The target was an RNA-binding protein from Rhodospirillum rubrum.

Target sequence: MCMAKVVLTKADGGRVEIGDVLEVRAEGGAVRVTTLFDEEHAFPGLAIGRVDLRSGVISLIEEQNR

Starting nanobody, numbered sequentially along the chain: QVQLVESGGALVQPGGSLRLSCAASGFSISGSRVRWYRQAPGKEREWVAGMNLIIGRTSYEDSVKGRFTISRDDARNTVYLQMNSLKPEDTAVYYCNVRSYRNYWGQGTQVTVSS

In silico complex, binder last:
């Protein structure tokens, strides 16, 4: 069973990747990610952009919210 | 205790510069989105500039673009707004808004641009 991963690209082109993802929630202008090891990551100002079911990759994108 | 404090507001002449600070305590700003707003007397509060500290992207309202710059100092847990070429129209109370797990507002700092 492949574990999902969450990815995002910084403004400078750098890539951030979180593996072993169990849950991704998009709430109130933020994305929250829970991992297999009960770690939680919050990404204010981001949204879910793409979910690739073949690879299990969930891509986050910046939400422009004025 | 969680606190967000703006500072640096002052009276300056047109064409002058100021640097506003937004210092956080009780939480880290490094995983946050920061926005600056301002409110002039008798007007609605308006968005001025923003920086997503996760992504590193900045954005600016058209009237301040090229004149205002957001920067960060993670060691001091502080975000700055450098304001150059100030105009009387920039006179307002400036507010810092920081979004992390929760949404935090500072008390505001007064900027006055007049002769």
């Amino acid at each position: 069973m492949c574990m999902a991963k969450v990815v995002l690209t910084k403004a400078d082109g750098g890539r951030v990747e979180i593996g072993d993802v169990l849950e991704v929630r998009a709430e109130g202008g933020a994305v929250r990610v829970t991992t297999l090891f009960d770690e939680e990551h919050a990404f204010p100002g981001l949204a879910i952009g793409r979910v690739d079911l073949r690879s299990g990759v969930i891509s986050l994108i910046e939400e422009q919210n004025r | 205790q969680v606190q967000l404090v703006e500072s640096g507001g002052a009276l300056v002449q047109p064409g002058g510069s100021l640097r506003l600070s937004c210092a956080a305590s009780g939480f880290s700003i490094s995983g946050s989105r920061v926005r600056w707003y301002r409110q002039a007397p008798g007007k609605e509060r308006e968005w001025v500039a923003g920086m997503n500290l996760i992504i590193g992207r900045t954005s600016y309202e058209d009237s301040v673009k090229g004149r205002f710059t957001i920067s960060r100092d993670d060691a001091r847990n502080t975000v700055y707004l450098q304001m150059n070429s100030l105009k009387p129209e920039d006179t307002a109370v400036y507010y810092c808004n920081v979004r992390s797990y929760r949404n935090y507002w500072g008390q505001g700092t007064q900027v006055t641009v007049s002769s």

All structures and effects on binding were computed by a structure prediction model rather than measured.

## Variant 1: G31I and Y101R

With G31I and Y101R, predicted affinity fell relative to the starting design, the initial reference. G31 in CDR1 had grazed target P44, and Y101 in CDR3 had rested against target R32 and A42. No reliable pose emerged. An arginine near R32 may have been repelled, but neither edit was tested alone.

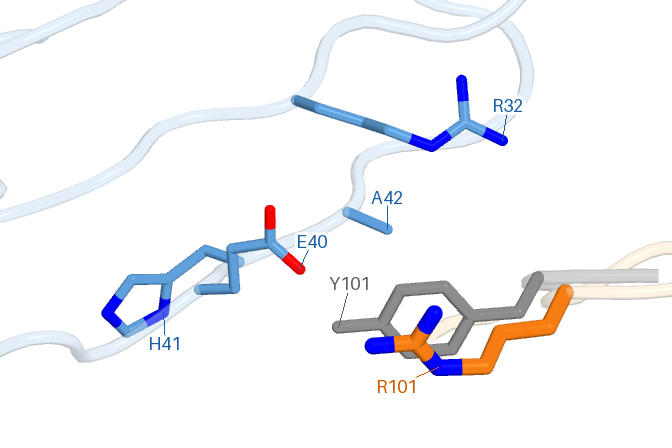
Y101R near target R32 and A42, with the old side chain gray, the new one orange and target residues blue. These views use one predicted model apiece and draw its polar contacts as dashes; the text goes by what most predictions agree on, which may be fewer bonds.

## Variant 2: Y101F

For Y101F, the model expected binding to weaken. Phenylalanine kept the ring that had lain against target R32 and A42, yet the complex could not be placed with confidence. The hydroxyl may have mattered, although the contacts did not show how.

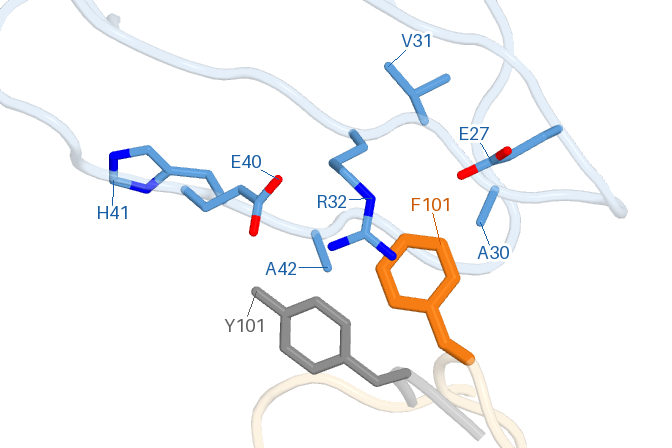
Y101F near target A30, R32 and A42.

## Variant 3: N52D and R99K

When N52D and R99K were introduced, the predicted verdict was impairment. N52 in CDR2 had hydrogen-bonded to the backbone of target P44, and R99 in CDR3 to that of target G28. The pose became uncertain. Aspartate cannot donate a hydrogen bond as asparagine does, but the lysine may also have contributed.

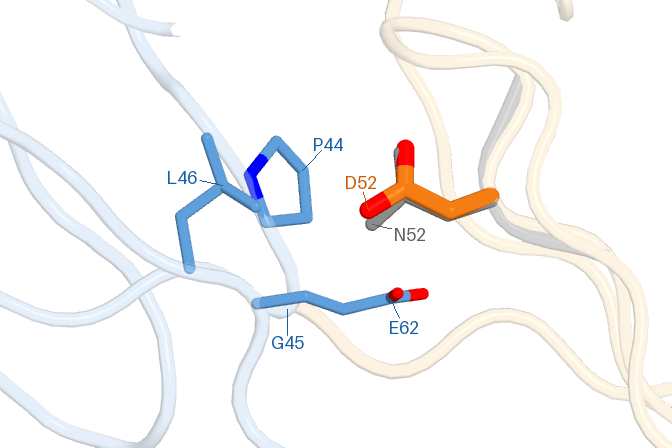
N52D, laid onto the reference pose, near target P44, G45 and L46.

## Variant 4: I55V and Y101P

With I55V and Y101P, predicted affinity rose, and this variant became the reference. The smaller valine in CDR2 preserved the contacts with target K10, A11 and L46 and the backbone hydrogen bond to A11, while also reaching E62. Proline only brushed target R32 and P44, but may have stiffened CDR3. The gain could not be assigned to either edit.

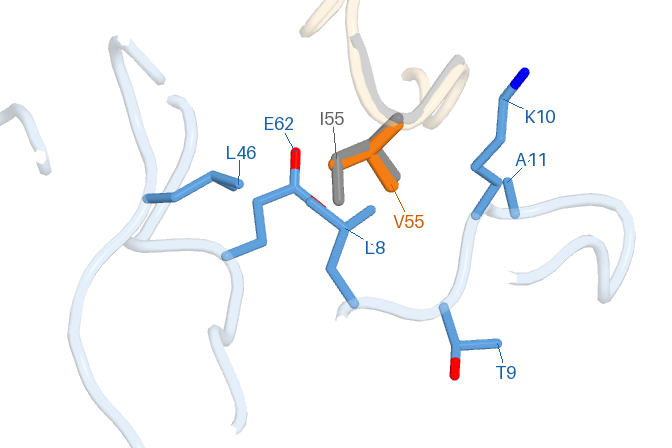
I55V among target K10, A11, L46 and E62.

## Variant 5: R35D and N52I

For R35D and N52I, the model expected binding to drop sharply. R35 in CDR1 had hydrogen-bonded to the backbone of target Q64 and R66, and N52 to that of target P44. Neither replacement could donate such bonds, which may explain why no dependable pose was found.

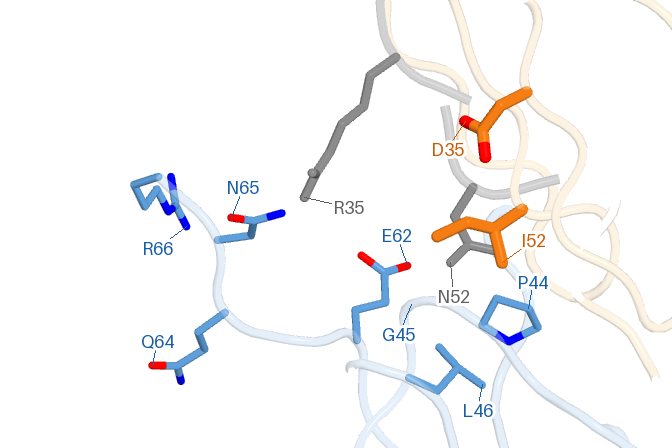
N52I and R35D near target P44, Q64, N65 and R66.

## Variant 6: R99H

When R99H was introduced, the predicted verdict was a large improvement, making this the reference. Histidine retained the hydrogen bond to the backbone of target G28 and the contact with P44, and added G29. Its compact ring plausibly fitted this glycine loop better than a long, flexible arginine. Elsewhere, binder R33 gained a hydrogen bond to the backbone of target Q64, and binder R35 and R57 engaged target N65.

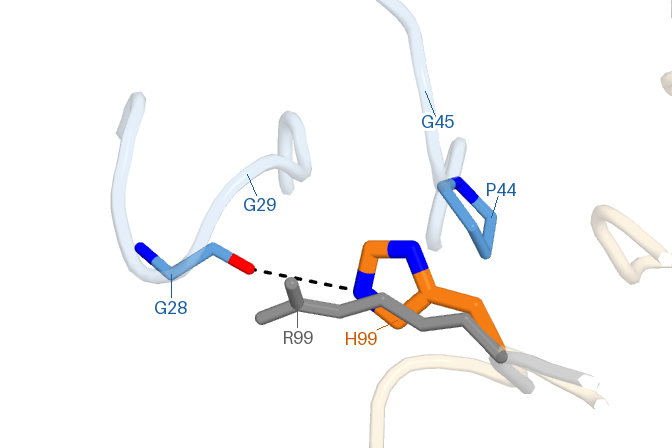
R99H beside target G28, G29 and P44.

## Variant 7: R35P

With R35P, predicted affinity fell steeply. R35 had lain along target N65 and R66, hydrogen-bonding to the backbone of the latter. Proline could offer neither that reach nor that bond, and may have distorted the binder's strand. The model settled on no trustworthy pose.

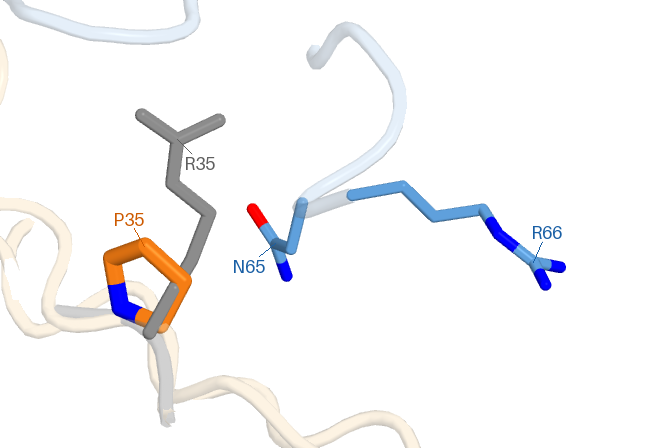
R35P, laid onto the reference pose, near target N65 and R66.

## Variant 8: I54V

For I54V, the model expected binding to decline. I54 in CDR2 had leaned on target F43, and valine touched both F43 and L8, so the contacts did not explain the loss. The shorter side chain perhaps filled this hydrophobic patch less well.

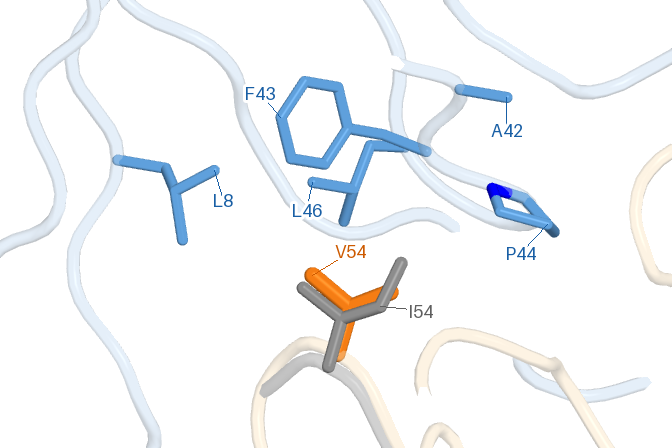
I54V near target L8, F43 and L46.

## Variant 9: R35P and S59T

When R35P and S59T were introduced, the predicted verdict was severe impairment. S59 in CDR2 had only skimmed target N65, whereas R35 had held N65 and R66. The pose was again unreliable. Since R35P alone had done similar damage, threonine evidently offered no rescue.

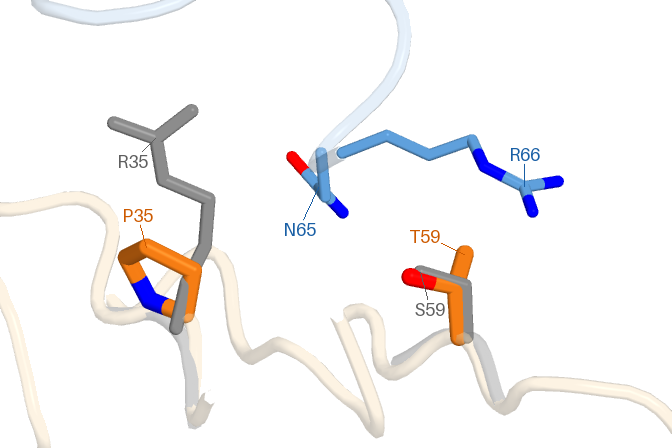
R35P and S59T, laid onto the reference pose, near target N65 and R66.

## Variant 10: V55F

With V55F, predicted affinity dropped markedly. Valine had nestled among target K10, A11, L46 and E62, whereas the variant had no credible pose. The ring was probably too large to fit while preserving the backbone hydrogen bond to A11.

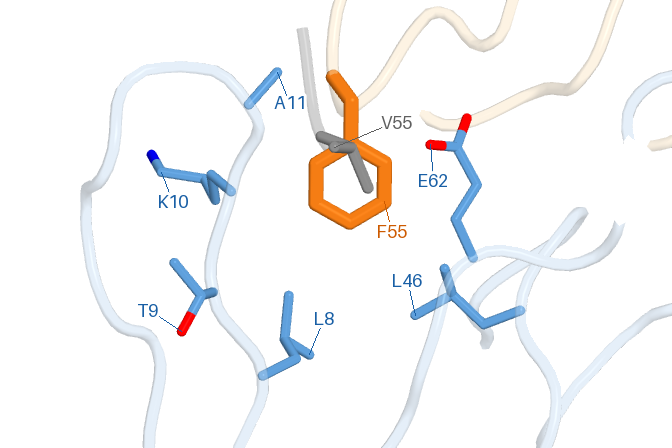
V55F among target K10, A11, L46 and E62.

## Variant 11: R33Q

For R33Q, the model expected binding to hold, and the reference was retained. This CDR1 position still touched target P44 and N65, lost G45, and exchanged a hydrogen bond to the backbone of Q64 for one to N65. Binder R57 lost its own bond to N65. The positive charge at position 33 thus appeared dispensable.

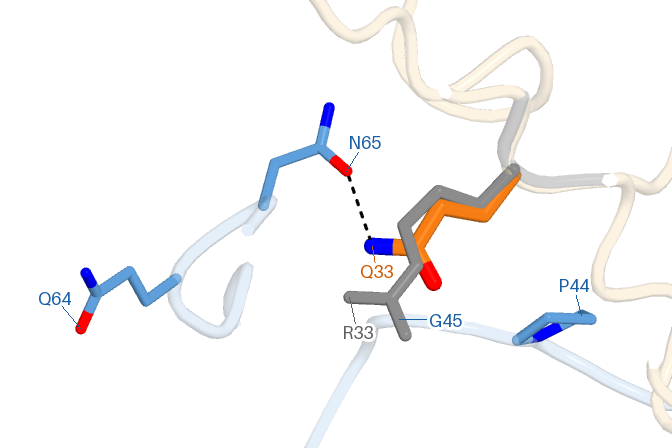
R33Q near target P44, G45, Q64 and N65.

## Variant 12: N52H

When N52H was introduced, the predicted verdict was impairment. Histidine kept the hydrogen bond to the backbone of target P44 and reached L46. However, binder V55 lost its packing against target A11 and L46, and binder R33 its bond to target Q64, suggesting that the rigid ring displaced its neighbours.

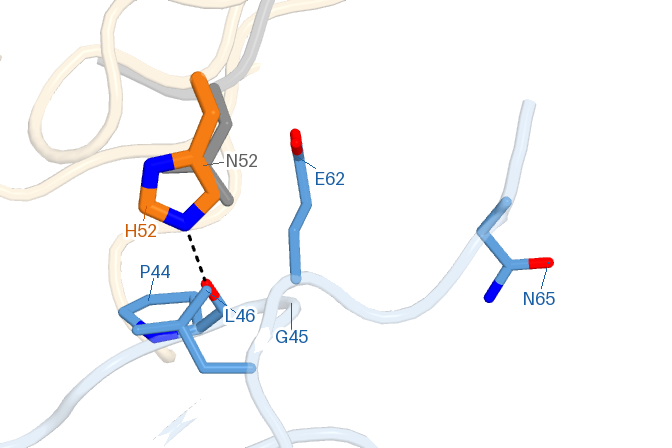
N52H near target P44, G45 and L46.

## Variant 13: R33M and R57F

With R33M and R57F, predicted affinity fell substantially. Methionine kept target P44 and G45 but lost Q64 and N65. Phenylalanine, in CDR2, touched target K10, A11 and E62 but forfeited the salt bridge to E62 and the bond to N65. Binder R35 and framework W47 also lost hydrogen bonds to the target's tail. Given the tolerance of R33Q, the missing salt bridge was a likely, though unisolated, cause.

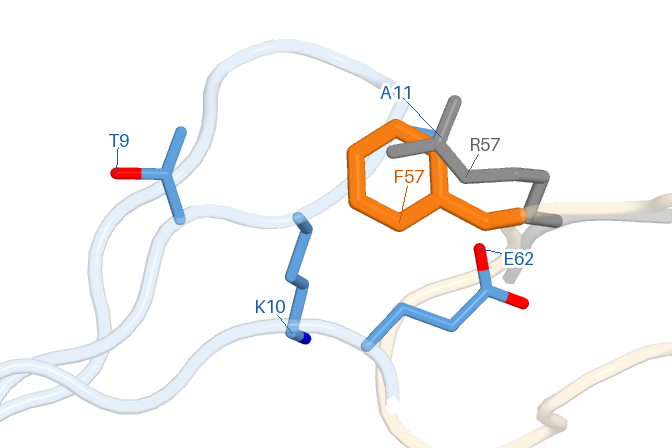
R57F near target K10, A11 and E62.

## Variant 14: G31D

For G31D, the model expected binding to fall. Like glycine, aspartate scarcely met target P44. Binder P101 gained contact with target R32, but binder H99 lost its hydrogen bond to target G28. The effect therefore seemed indirect, perhaps arising from altered loop geometry.

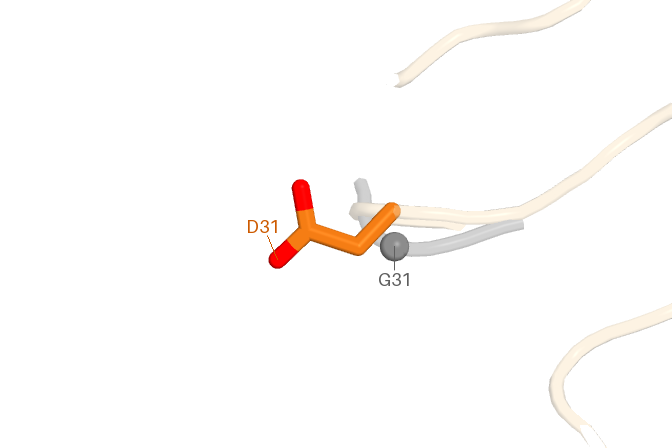
G31D, with no target residue close enough to be drawn.

## Variant 15: R33L and N52Q

When R33L and N52Q were introduced, the predicted verdict was improvement, and both edits entered the reference. Leucine lay against target P44 and N65, giving up G45 and the bond to Q64. Glutamine kept the hydrogen bond to the backbone of target P44 and reached L46, perhaps more comfortably than the rigid histidine had. Framework Y37 gained contact with target R66, while binder R35 lost packing against N65 and R66, and W47 its bond to N65. The edits' contributions could not be separated.

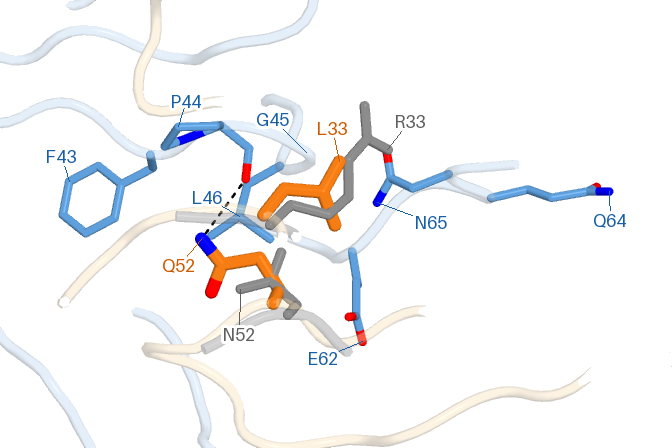
R33L and N52Q near target P44, L46 and N65.

## Variant 16: I54N and P101Y

With I54N and P101Y, predicted affinity decreased greatly. In the reference, I54 had covered target L8 and F43, and P101 had met target R32 and A42. No convincing pose remained. A polar asparagine probably suited the hydrophobic patch poorly, although restoring tyrosine may also have been costly.

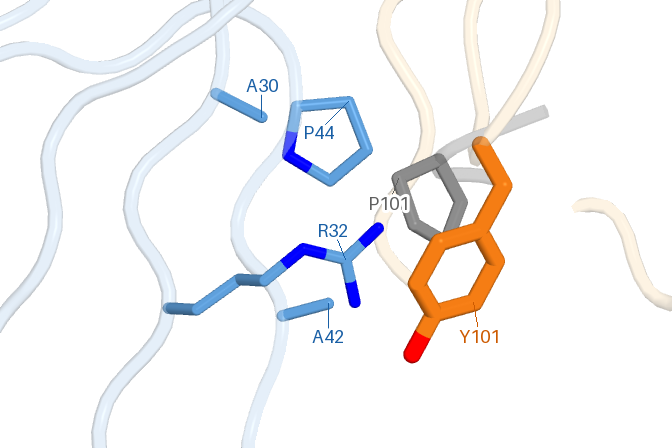
P101Y near target R32, A42 and P44.

## The final design

The best design was variant 15, carrying R33L, N52Q, I55V, R99H and Y101P. Its interface was modelled with confidence, and it was predicted to bind far better than the starting design.

Final sequence: QVQLVESGGALVQPGGSLRLSCAASGFSISGSLVRWYRQAPGKEREWVAGMQLIVGRTSYEDSVKGRFTISRDDARNTVYLQMNSLKPEDTAVYYCNVHSPRNYWGQGTQVTVSS

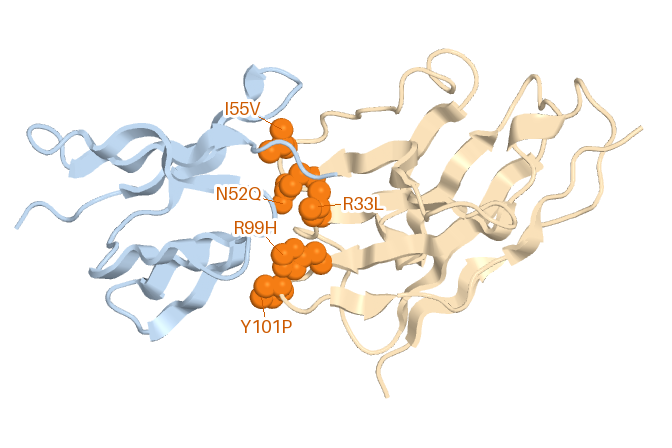
The final complex, with the target pale blue, the binder pale orange and side chains differing from the start shown as orange spheres.

The predictions favored a binder that hydrogen-bonded to the target's backbone: histidine at position 99 for G28, a flexible amide at 52 for P44, and arginine at 35 for R66, supported by binder Y37 and W47. In CDR2, they favored isoleucine at 54 against target L8 and F43, a small aliphatic residue at 55 pairing its backbone with target A11, and arginine at 57 opposite target E62. Position 33 accepted uncharged side chains, and proline served at 101, although it was never tested alone.

The predictions disfavored proline at 35, a bulky ring at 55, histidine at 52, a shorter side chain at 54 and aspartate in place of G31. Phenylalanine at 101 fared worse than tyrosine. Paired edits also cautioned, less conclusively, against removing the hydrogen-bond donor at 52 or the positive charge at 57.